# Side-chain changes in a minibinder against a Rhizobiaceae head-tail adaptor protein

The binder covers a surface of the Rhizobiaceae head-tail adaptor protein made mostly of β-strands, with loops at its margins. This surface offers small nonpolar patches, exposed backbone groups and a few charged side chains. The 88-residue minibinder meets it chiefly with its first two helices.

Target sequence: MRAGTLNRVIAVERLTTMLNENRTPVSAWTNIATLRAEVLQHAVDEAEADNGERDTDSITFRTRFFTGLTTADRIRFMDRLYNVKGFTEIGIRFGLEIRAVAA

Starting binder sequence: SEEEREEAMNEEEAQISRQGIMQIARMQARLAKTPEQARALFRRILRRYLESNREQDDAKLLAAFHRHEGEWLREFLRDFEEYQRRKQ

This is the structural model for those sequences.
């Protein structure tokens, strides 16, 4: 599997704890991996207009096989953030399907 | 062309990766006390970052990372020196 169908780039971010200059723990989201990705589905649900909140925005990525992803991680794509809801290995370690919803 | 698109994708991937590598390096800068330790720290972070993407072992992509490594190291060393000055 190569880059011909993987025409996007996404960042996997993880909440990482570090010490500030006063040795106080602080947490920051850090980019732990950058993946080539294909967008398989990008669904925006516009049904909830009466409460004024952002429409539901869900997206499914296909990437190369990548180990270590968790549902506590998030995806940055085109400066938008998506919480990882699940992921499934595809084939014999040929790929990963990642399902995410806008944060 | 297809070659131009692939090179652009490799460059974009490298630039997004730069953000993560530099962020991690800046977070861990306090672990180094000398420029030599800072240089070693940066190279370790870069190596681990590349290993986390091992299924992307593409020679052209790796070349894109290596083209920028010197610049990224110099930038980190400037940040490290500034961090050391603030501690004093």

All structures here, and all verdicts on whether a mutation strengthens, weakens or preserves binding, come from computation rather than measurement. Mutations are always in the binder, and each round is built on and compared with the best design so far.

## Round 1: Q23H/S52A

The Q23H/S52A variant is predicted to bind far more weakly than the start and is set aside. Binder Q23, in helix 1, hydrogen-bonds to the backbone of target W29 and rests against T30, while binder S52, in helix 2, only grazes target I32 and F66. The variant cannot be placed reliably on the target, so its contacts cannot show which mutation is responsible.

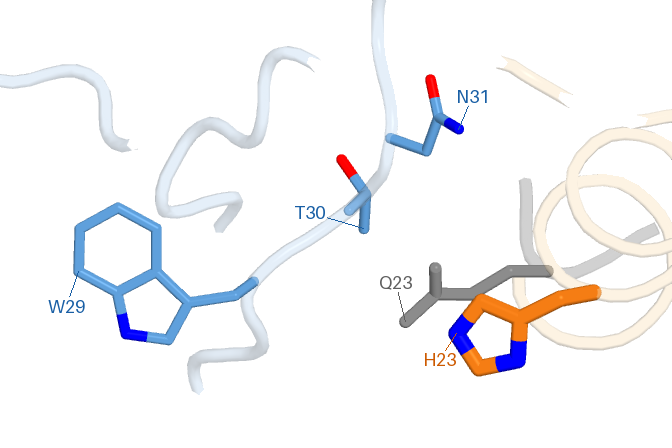
Q23H laid onto the earlier design's pose, with the old side chain gray, the new one orange and target W29, T30 and N31 blue. These views use one predicted model apiece and draw its polar contacts as dashes; the text counts only contacts that most of the models share.

## Round 2: M27I

M27I leaves predicted binding about the same and is not kept. The methionine in helix 1 lies against target T16 and M18, whereas the shorter isoleucine reaches only M18. Elsewhere, contacts form with target N31 and E21 and one with T34 disappears, so the changes may offset each other.

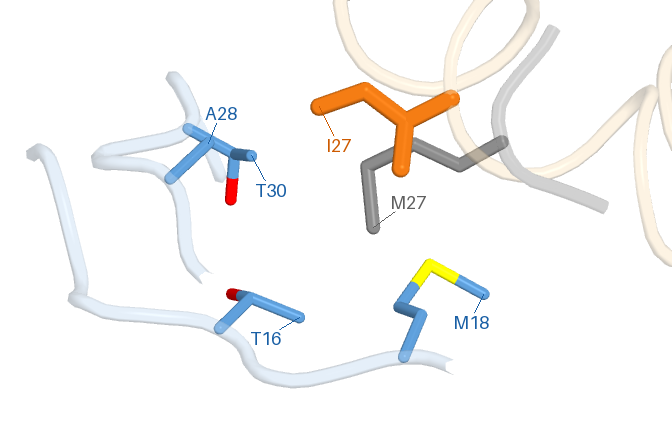
M27I beside target T16, M18, A28 and T30.

## Round 3: S52L/D58Q

By the score, S52L/D58Q is inferior, and the starting design stays. Binder S52 sits at the fringe of the interface, and binder D58, in a loop, has no lasting contact with the target. With no dependable model of the new complex, the decline goes unexplained.

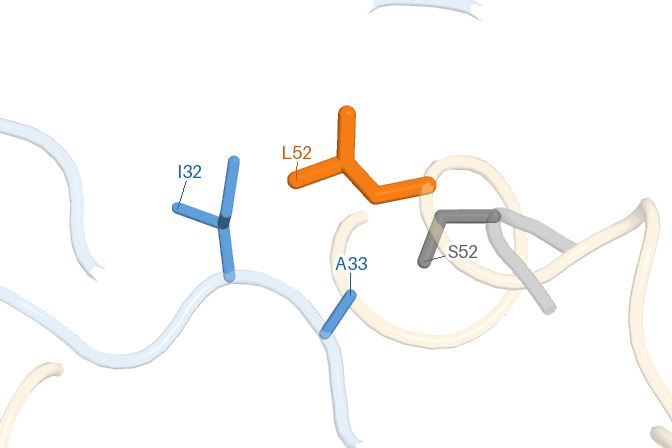
S52L near target I32 and A33.

## Round 4: S52Y/Q56A

S52Y/Q56A is about level with the start by the score and is not carried forward. The tyrosine settles against target F66, and binder Y83 gains a hydrogen bond to target E21. The alanine gives up the glutamine's hydrogen bond to the target T34 backbone and its contact with R64, plausibly cancelling any gain.

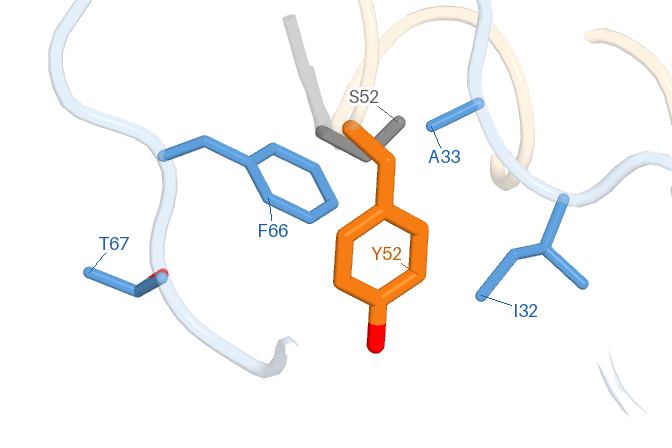
S52Y with target I32, A33, F66 and T67.

## Round 5: E13I

With E13I, the binder is predicted to bind far more tightly, and this becomes the best design so far. The glutamate in helix 1 touches target T34 and forms a salt bridge with R36. Isoleucine keeps contact with both and adds target V9. A branched hydrocarbon probably suits the patch formed by the valine, the threonine methyl and the arginine's aliphatic stem, where a carboxylate would be costly to strip of water.

The gain comes despite the loss of the salt bridge, of binder N10's hydrogen bond to target R36, and of binder I16's contact with target V9.

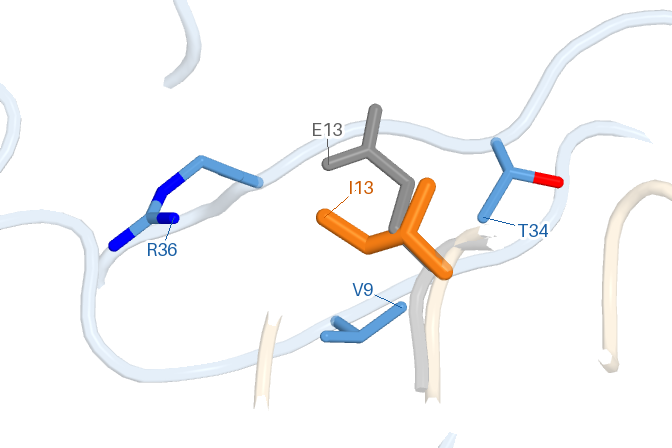
E13I among target V9, T34 and R36.

## Round 6: M9Y/Y49M

M9Y/Y49M is far inferior to the E13I design by the score and is dropped. Binder Y49, in helix 2, lies along target N31, I32 and A33 and hydrogen-bonds to N31 and T34. Methionine still touches target N31 and I32 but makes none of those bonds. In helix 1, binder M9 contacts target N7, V9 and R36, while Y9 retains only N7. Both sites lose contacts, so this round alone cannot apportion the damage.

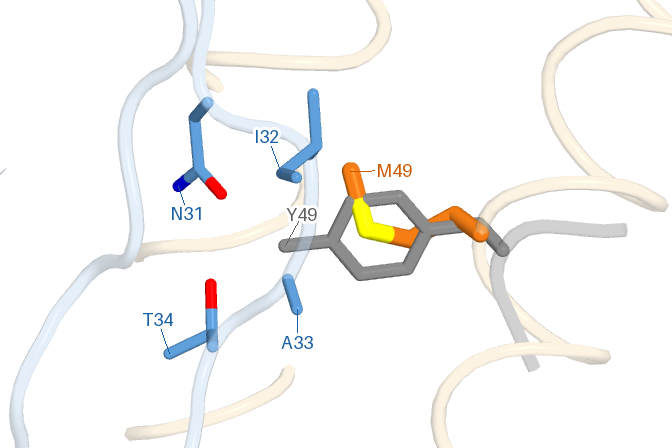
Y49M alongside target N31, I32, A33 and T34.

## Round 7: E12V/Y49I

Predicted binding is much weaker with E12V/Y49I, which is discarded. Beforehand, binder E12 rests on target V9 and binder Y49 spans target N31 to T34; afterwards, the binding geometry is uncertain. An isoleucine side chain cannot hydrogen-bond, which together with round 6 suggests a need for a polar group at binder position 49, though neither round isolates it.

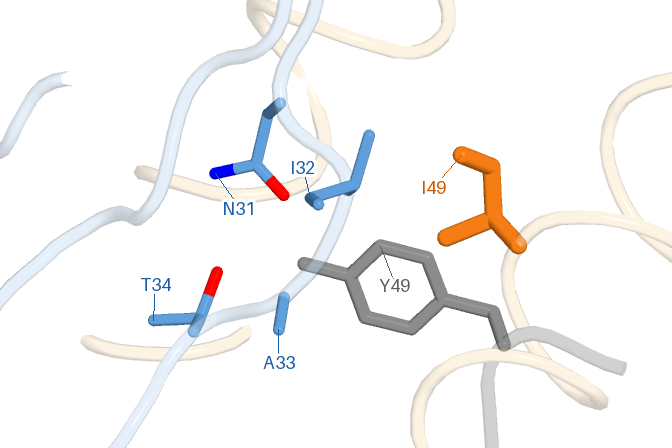
Y49I with target N31 through T34.

## Round 8: A29I/R30H

A29I/R30H is superior by the score, and both mutations join E13I in the best design so far. Binder R30, late in helix 1, only skims target N20 and E21 in the preceding design. Histidine sits against both and hydrogen-bonds to the backbone of target L19, so a compact ring may fit here better than a long, flexible arginine. Binder position 29 makes no persistent target contact in either form, but an effect within the binder cannot be excluded.

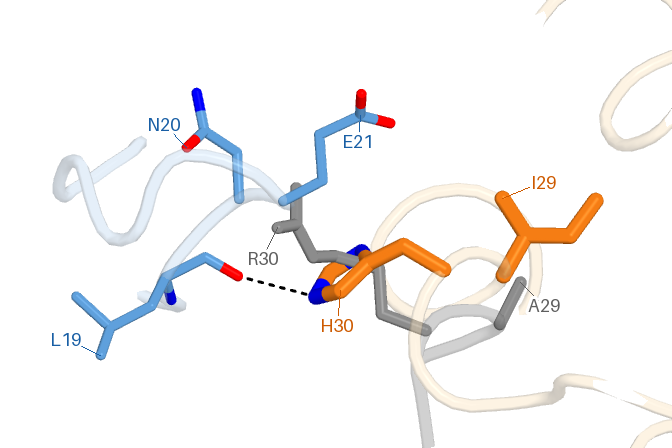
R30H and A29I, shown with target L19, N20 and E21.

## Round 9: S17N/Q28I

The S17N/Q28I design is predicted to bind more weakly and is left behind. Both helix 1 positions keep their partners: residue 17 hydrogen-bonds to target T34, and residue 28 touches target M18. Binder Y49, however, loses its contact with target A33 and its bond to the T34 backbone. The larger asparagine may disturb this shared site, although Q28I could also contribute.

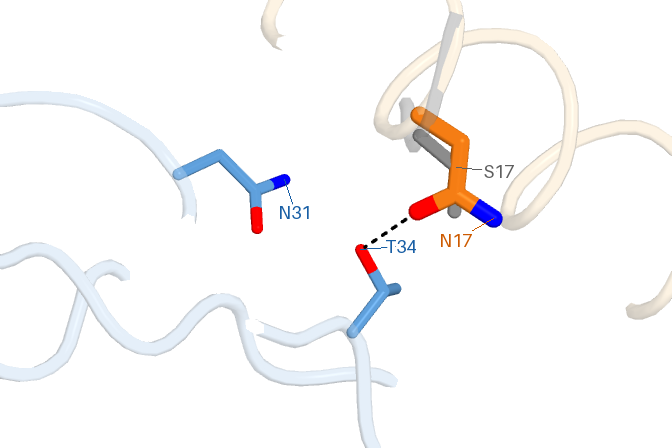
S17N next to target N31 and T34.

## Round 10: E6D/Y49Q

E6D/Y49Q makes little difference to the score and is not adopted. Aspartate preserves the salt bridge to target R36 and adds a backbone hydrogen bond with it. Glutamine gives up the tyrosine's packing and its bonds to target T34, yet still hydrogen-bonds to target N31. Set beside the methionine and isoleucine variants, this suggests that the N31 bond matters more than the ring, provided E6D is not masking a loss.

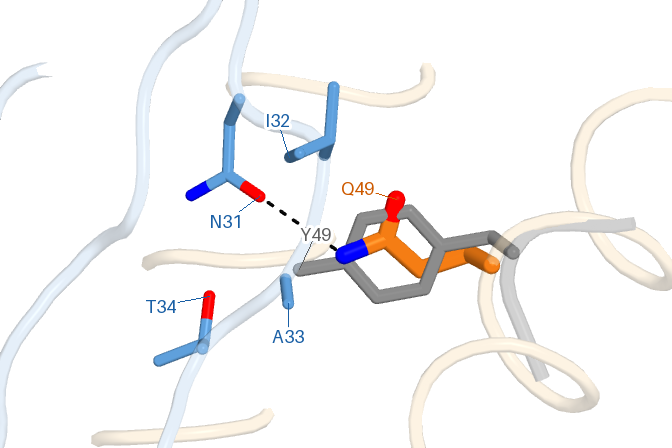
Y49Q beside target N31, I32, A33 and T34.

## Round 11: I24Y

I24Y alone makes the design far inferior by the score, so isoleucine stays. Binder I24, in helix 1, sits against target T30, and the tyrosine variant yields no trustworthy bound arrangement. A broad, rigid ring may not fit between helix and strand, but there are no new contacts to confirm this.

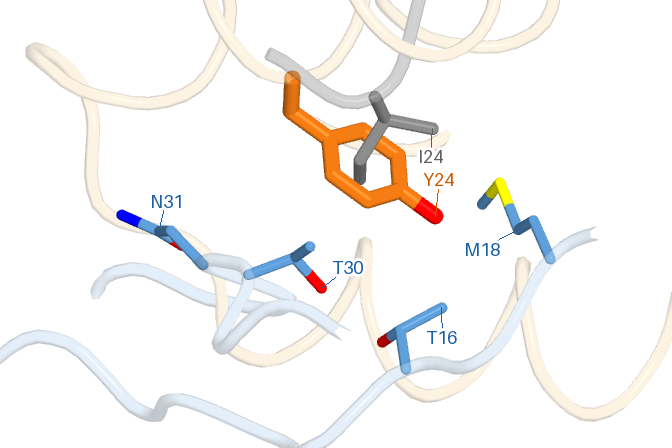
I24Y laid onto the earlier design's pose, near target T16, M18, T30 and N31.

## Round 12: I16S/E55G

Weaker binding is predicted for I16S/E55G, and neither mutation is kept. Serine at binder position 16 still touches target T34 and shows a backbone hydrogen bond with N31. Glycine in helix 2 removes the glutamate's contact with target F65 and salt bridge with R93, and neighbouring binder Q56 loses its bond to the target F65 backbone. These losses, glycine's tendency to loosen helices or serine's smaller nonpolar surface could each be responsible.

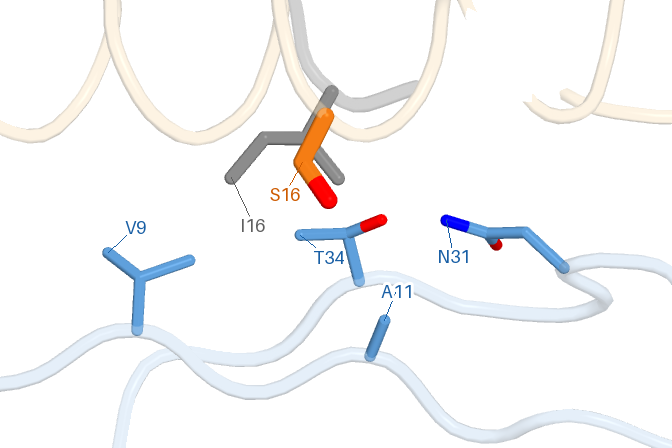
I16S among target V9, A11, N31 and T34.

## Round 13: S17A

S17A is predicted to bind about as tightly as the best design so far, which remains unchanged. The serine's hydrogen bond to target T34 disappears, and alanine only brushes N31 and T34. That bond appears dispensable, perhaps because water satisfies the hydroxyls about as well.

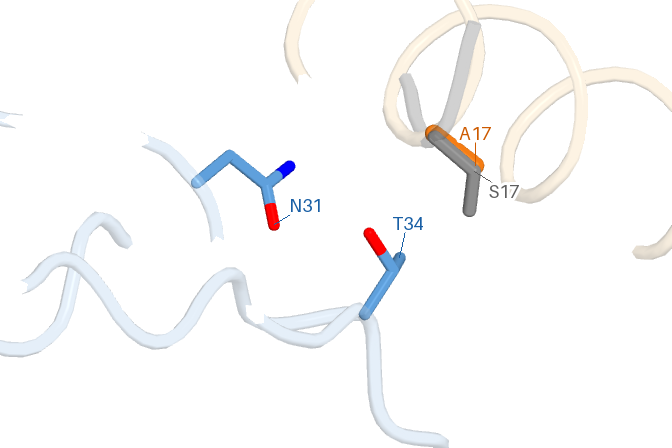
S17A near target N31 and T34.

## Round 14: Q23T/D57I

The Q23T/D57I pair is predicted to bind more tightly, and both mutations are carried forward. Threonine stays against target T30 but gives up the glutamine's bond to the W29 backbone. The binder's loop residue 57 goes from a marginal contact with target R64 to no steady contact.

Nonpolar contacts spread along helix 1: binder I16 meets target V9, binder I24 meets target M18, and binder M27 meets target V26. Meanwhile, binder H30 loses its bond to target L19, and binder Y49 loses some packing. The shorter threonine may let the helix settle differently, but its effect cannot be separated from that of D57I.

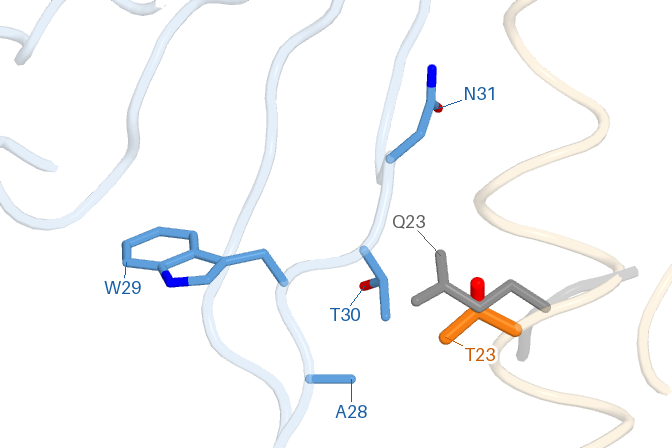
Q23T alongside target A28, W29, T30 and N31.

## Round 15: G20T

By the score, G20T is far inferior, and glycine is retained. Binder G20, in helix 1, lies just within reach of target T30 and N31. Threonine adds contact with target N31, and binder Y49 gains a bond to target T34, but other helix 1 contacts with target T34, S27 and M18 vanish. The added side chain probably acts as a wedge where the helix passes close to the strand.

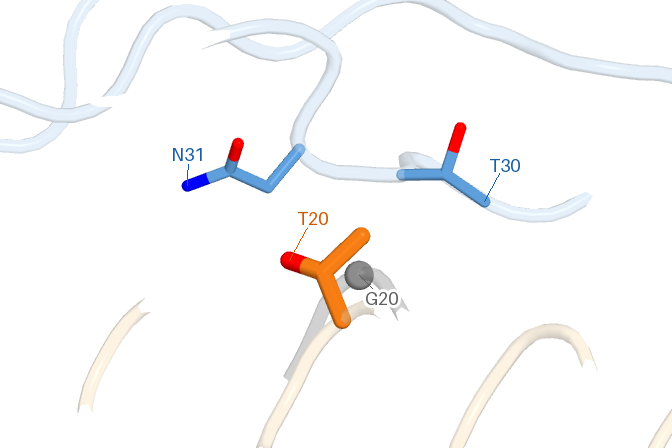
G20T beside target T30 and N31.

## Round 16: M9Q

Predicted binding holds steady with M9Q, which is not taken up. Like methionine, glutamine lies against target V9 and R36. It trades contact with target N7 for hydrogen bonds to R36 and the L6 backbone, which may only repay the cost of taking an amide out of water.

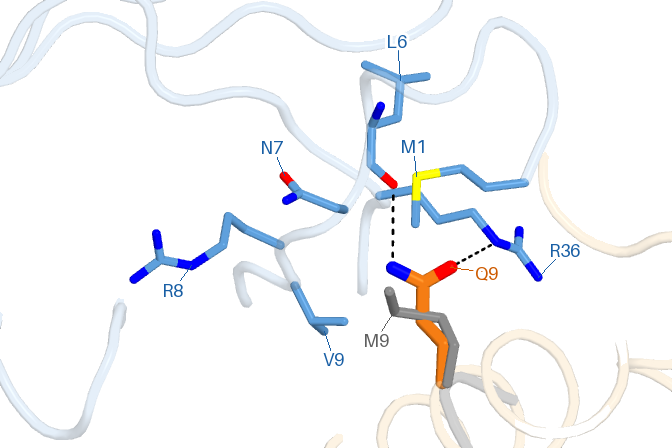
M9Q with target L6, N7, R8, V9 and R36.

## Round 17: M9Y

M9Y on its own scores about the same, so methionine remains. Tyrosine keeps the contacts with target N7, V9 and R36 and adds a hydrogen bond to the N7 backbone. This tolerance points to Y49M as the likelier cause of the drop in round 6, although the surrounding design has changed since then.

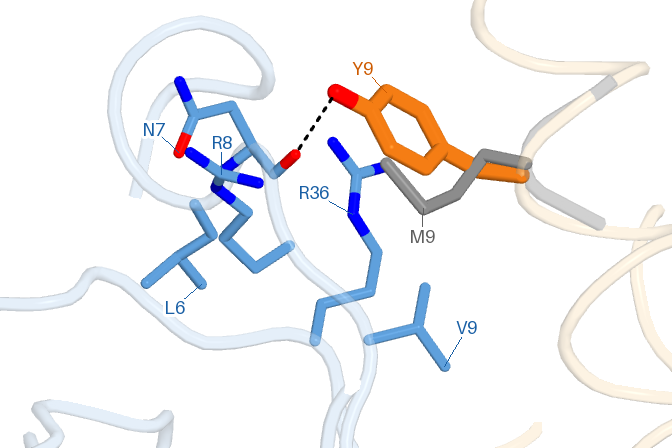
M9Y near target L6, N7, R8, V9 and R36.

## Round 18: I24R/M27L

I24R/M27L is neither superior nor inferior by the score and is not retained. Arginine replaces the isoleucine's packing against target M18 and T30 with hydrogen bonds to T30 and the N31 backbone. Leucine keeps target M18 but loses V26, S27 and A28, so new polar contacts may compensate for lost nonpolar ones. Since a long, flexible residue is accommodated at binder position 24, the trouble with tyrosine seems more a matter of shape than size.

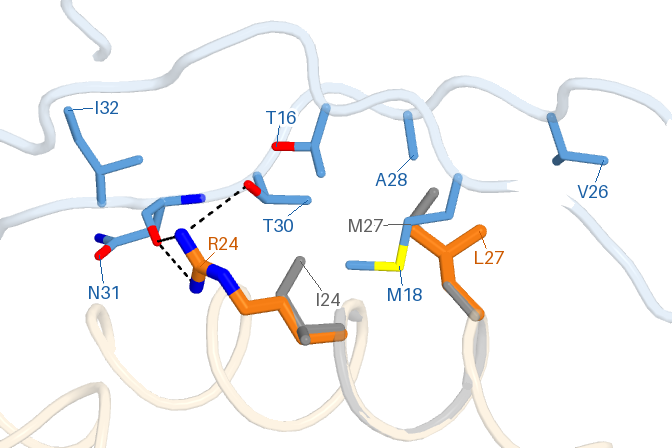
M27L and I24R among target M18, V26, A28, T30 and N31.

## Round 19: E12L/E55D

With E12L/E55D, predicted binding is essentially unchanged, and the best design so far stands. Leucine touches target V9 just as glutamate does. The shorter aspartate loses the salt bridge to target R93 and only grazes R64. Unless the leucine compensates, that bridge seems to contribute little.

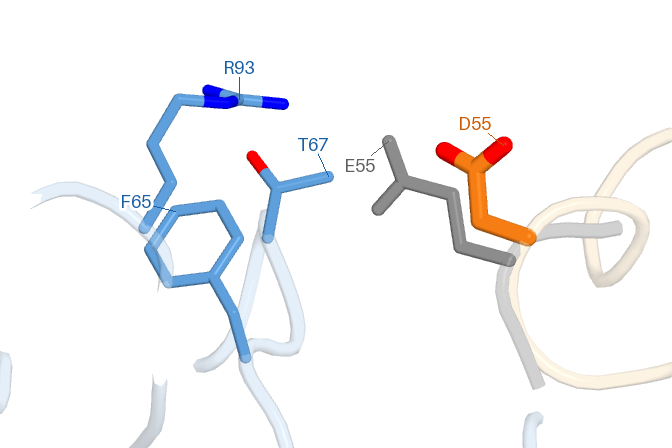
E55D with target F65, T67 and R93.

## The resulting design: E13I/Q23T/A29I/R30H/D57I

The best design overall is the one from round 14, which is predicted to bind far more tightly than the start and has a confidently modelled interface.

Final binder sequence: SEEEREEAMNEEIAQISRQGIMTIARMQIHLAKTPEQARALFRRILRRYLESNREQIDAKLLAAFHRHEGEWLREFLRDFEEYQRRKQ

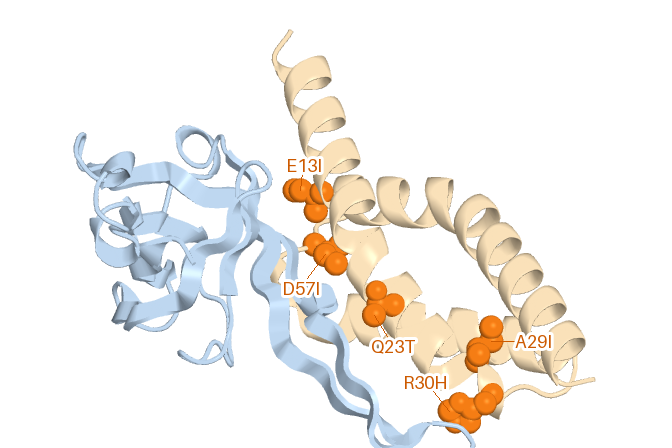
The whole final complex, with the target pale blue, the binder pale orange and the side chains that differ from the start as orange spheres.

## What this target wants from a binder

The predictions favor a first helix that lies close against the target's strands. The clearest preferences are at binder position 13, for isoleucine over glutamate against target V9, T34 and R36, and at position 20, for glycine over threonine opposite target T30 and N31. Binder I16, I24 and M27 extend the nonpolar face over target V9, M18, V26 and T30. A compact threonine at binder position 23 and a histidine at 30, facing target N20 and E21, are also favored, each on the evidence of a paired mutation.

On helix 2, position 49 appears to need a side chain that can hydrogen-bond to target N31, such as tyrosine or glutamine. Binder N53 and Q56 add bonds to the target backbone, while Y83 and K87 on helix 3 engage target E21. There is latitude at binder position 9, which accepts methionine, glutamine or tyrosine, and at 17, which accepts serine or alanine.

Extra hydrogen bonds do not reliably tighten predicted binding. The predictions argue against added bulk at binder position 20, a large rigid ring at 24 and a carboxylate at 13, and, less directly, against a purely nonpolar side chain at 49.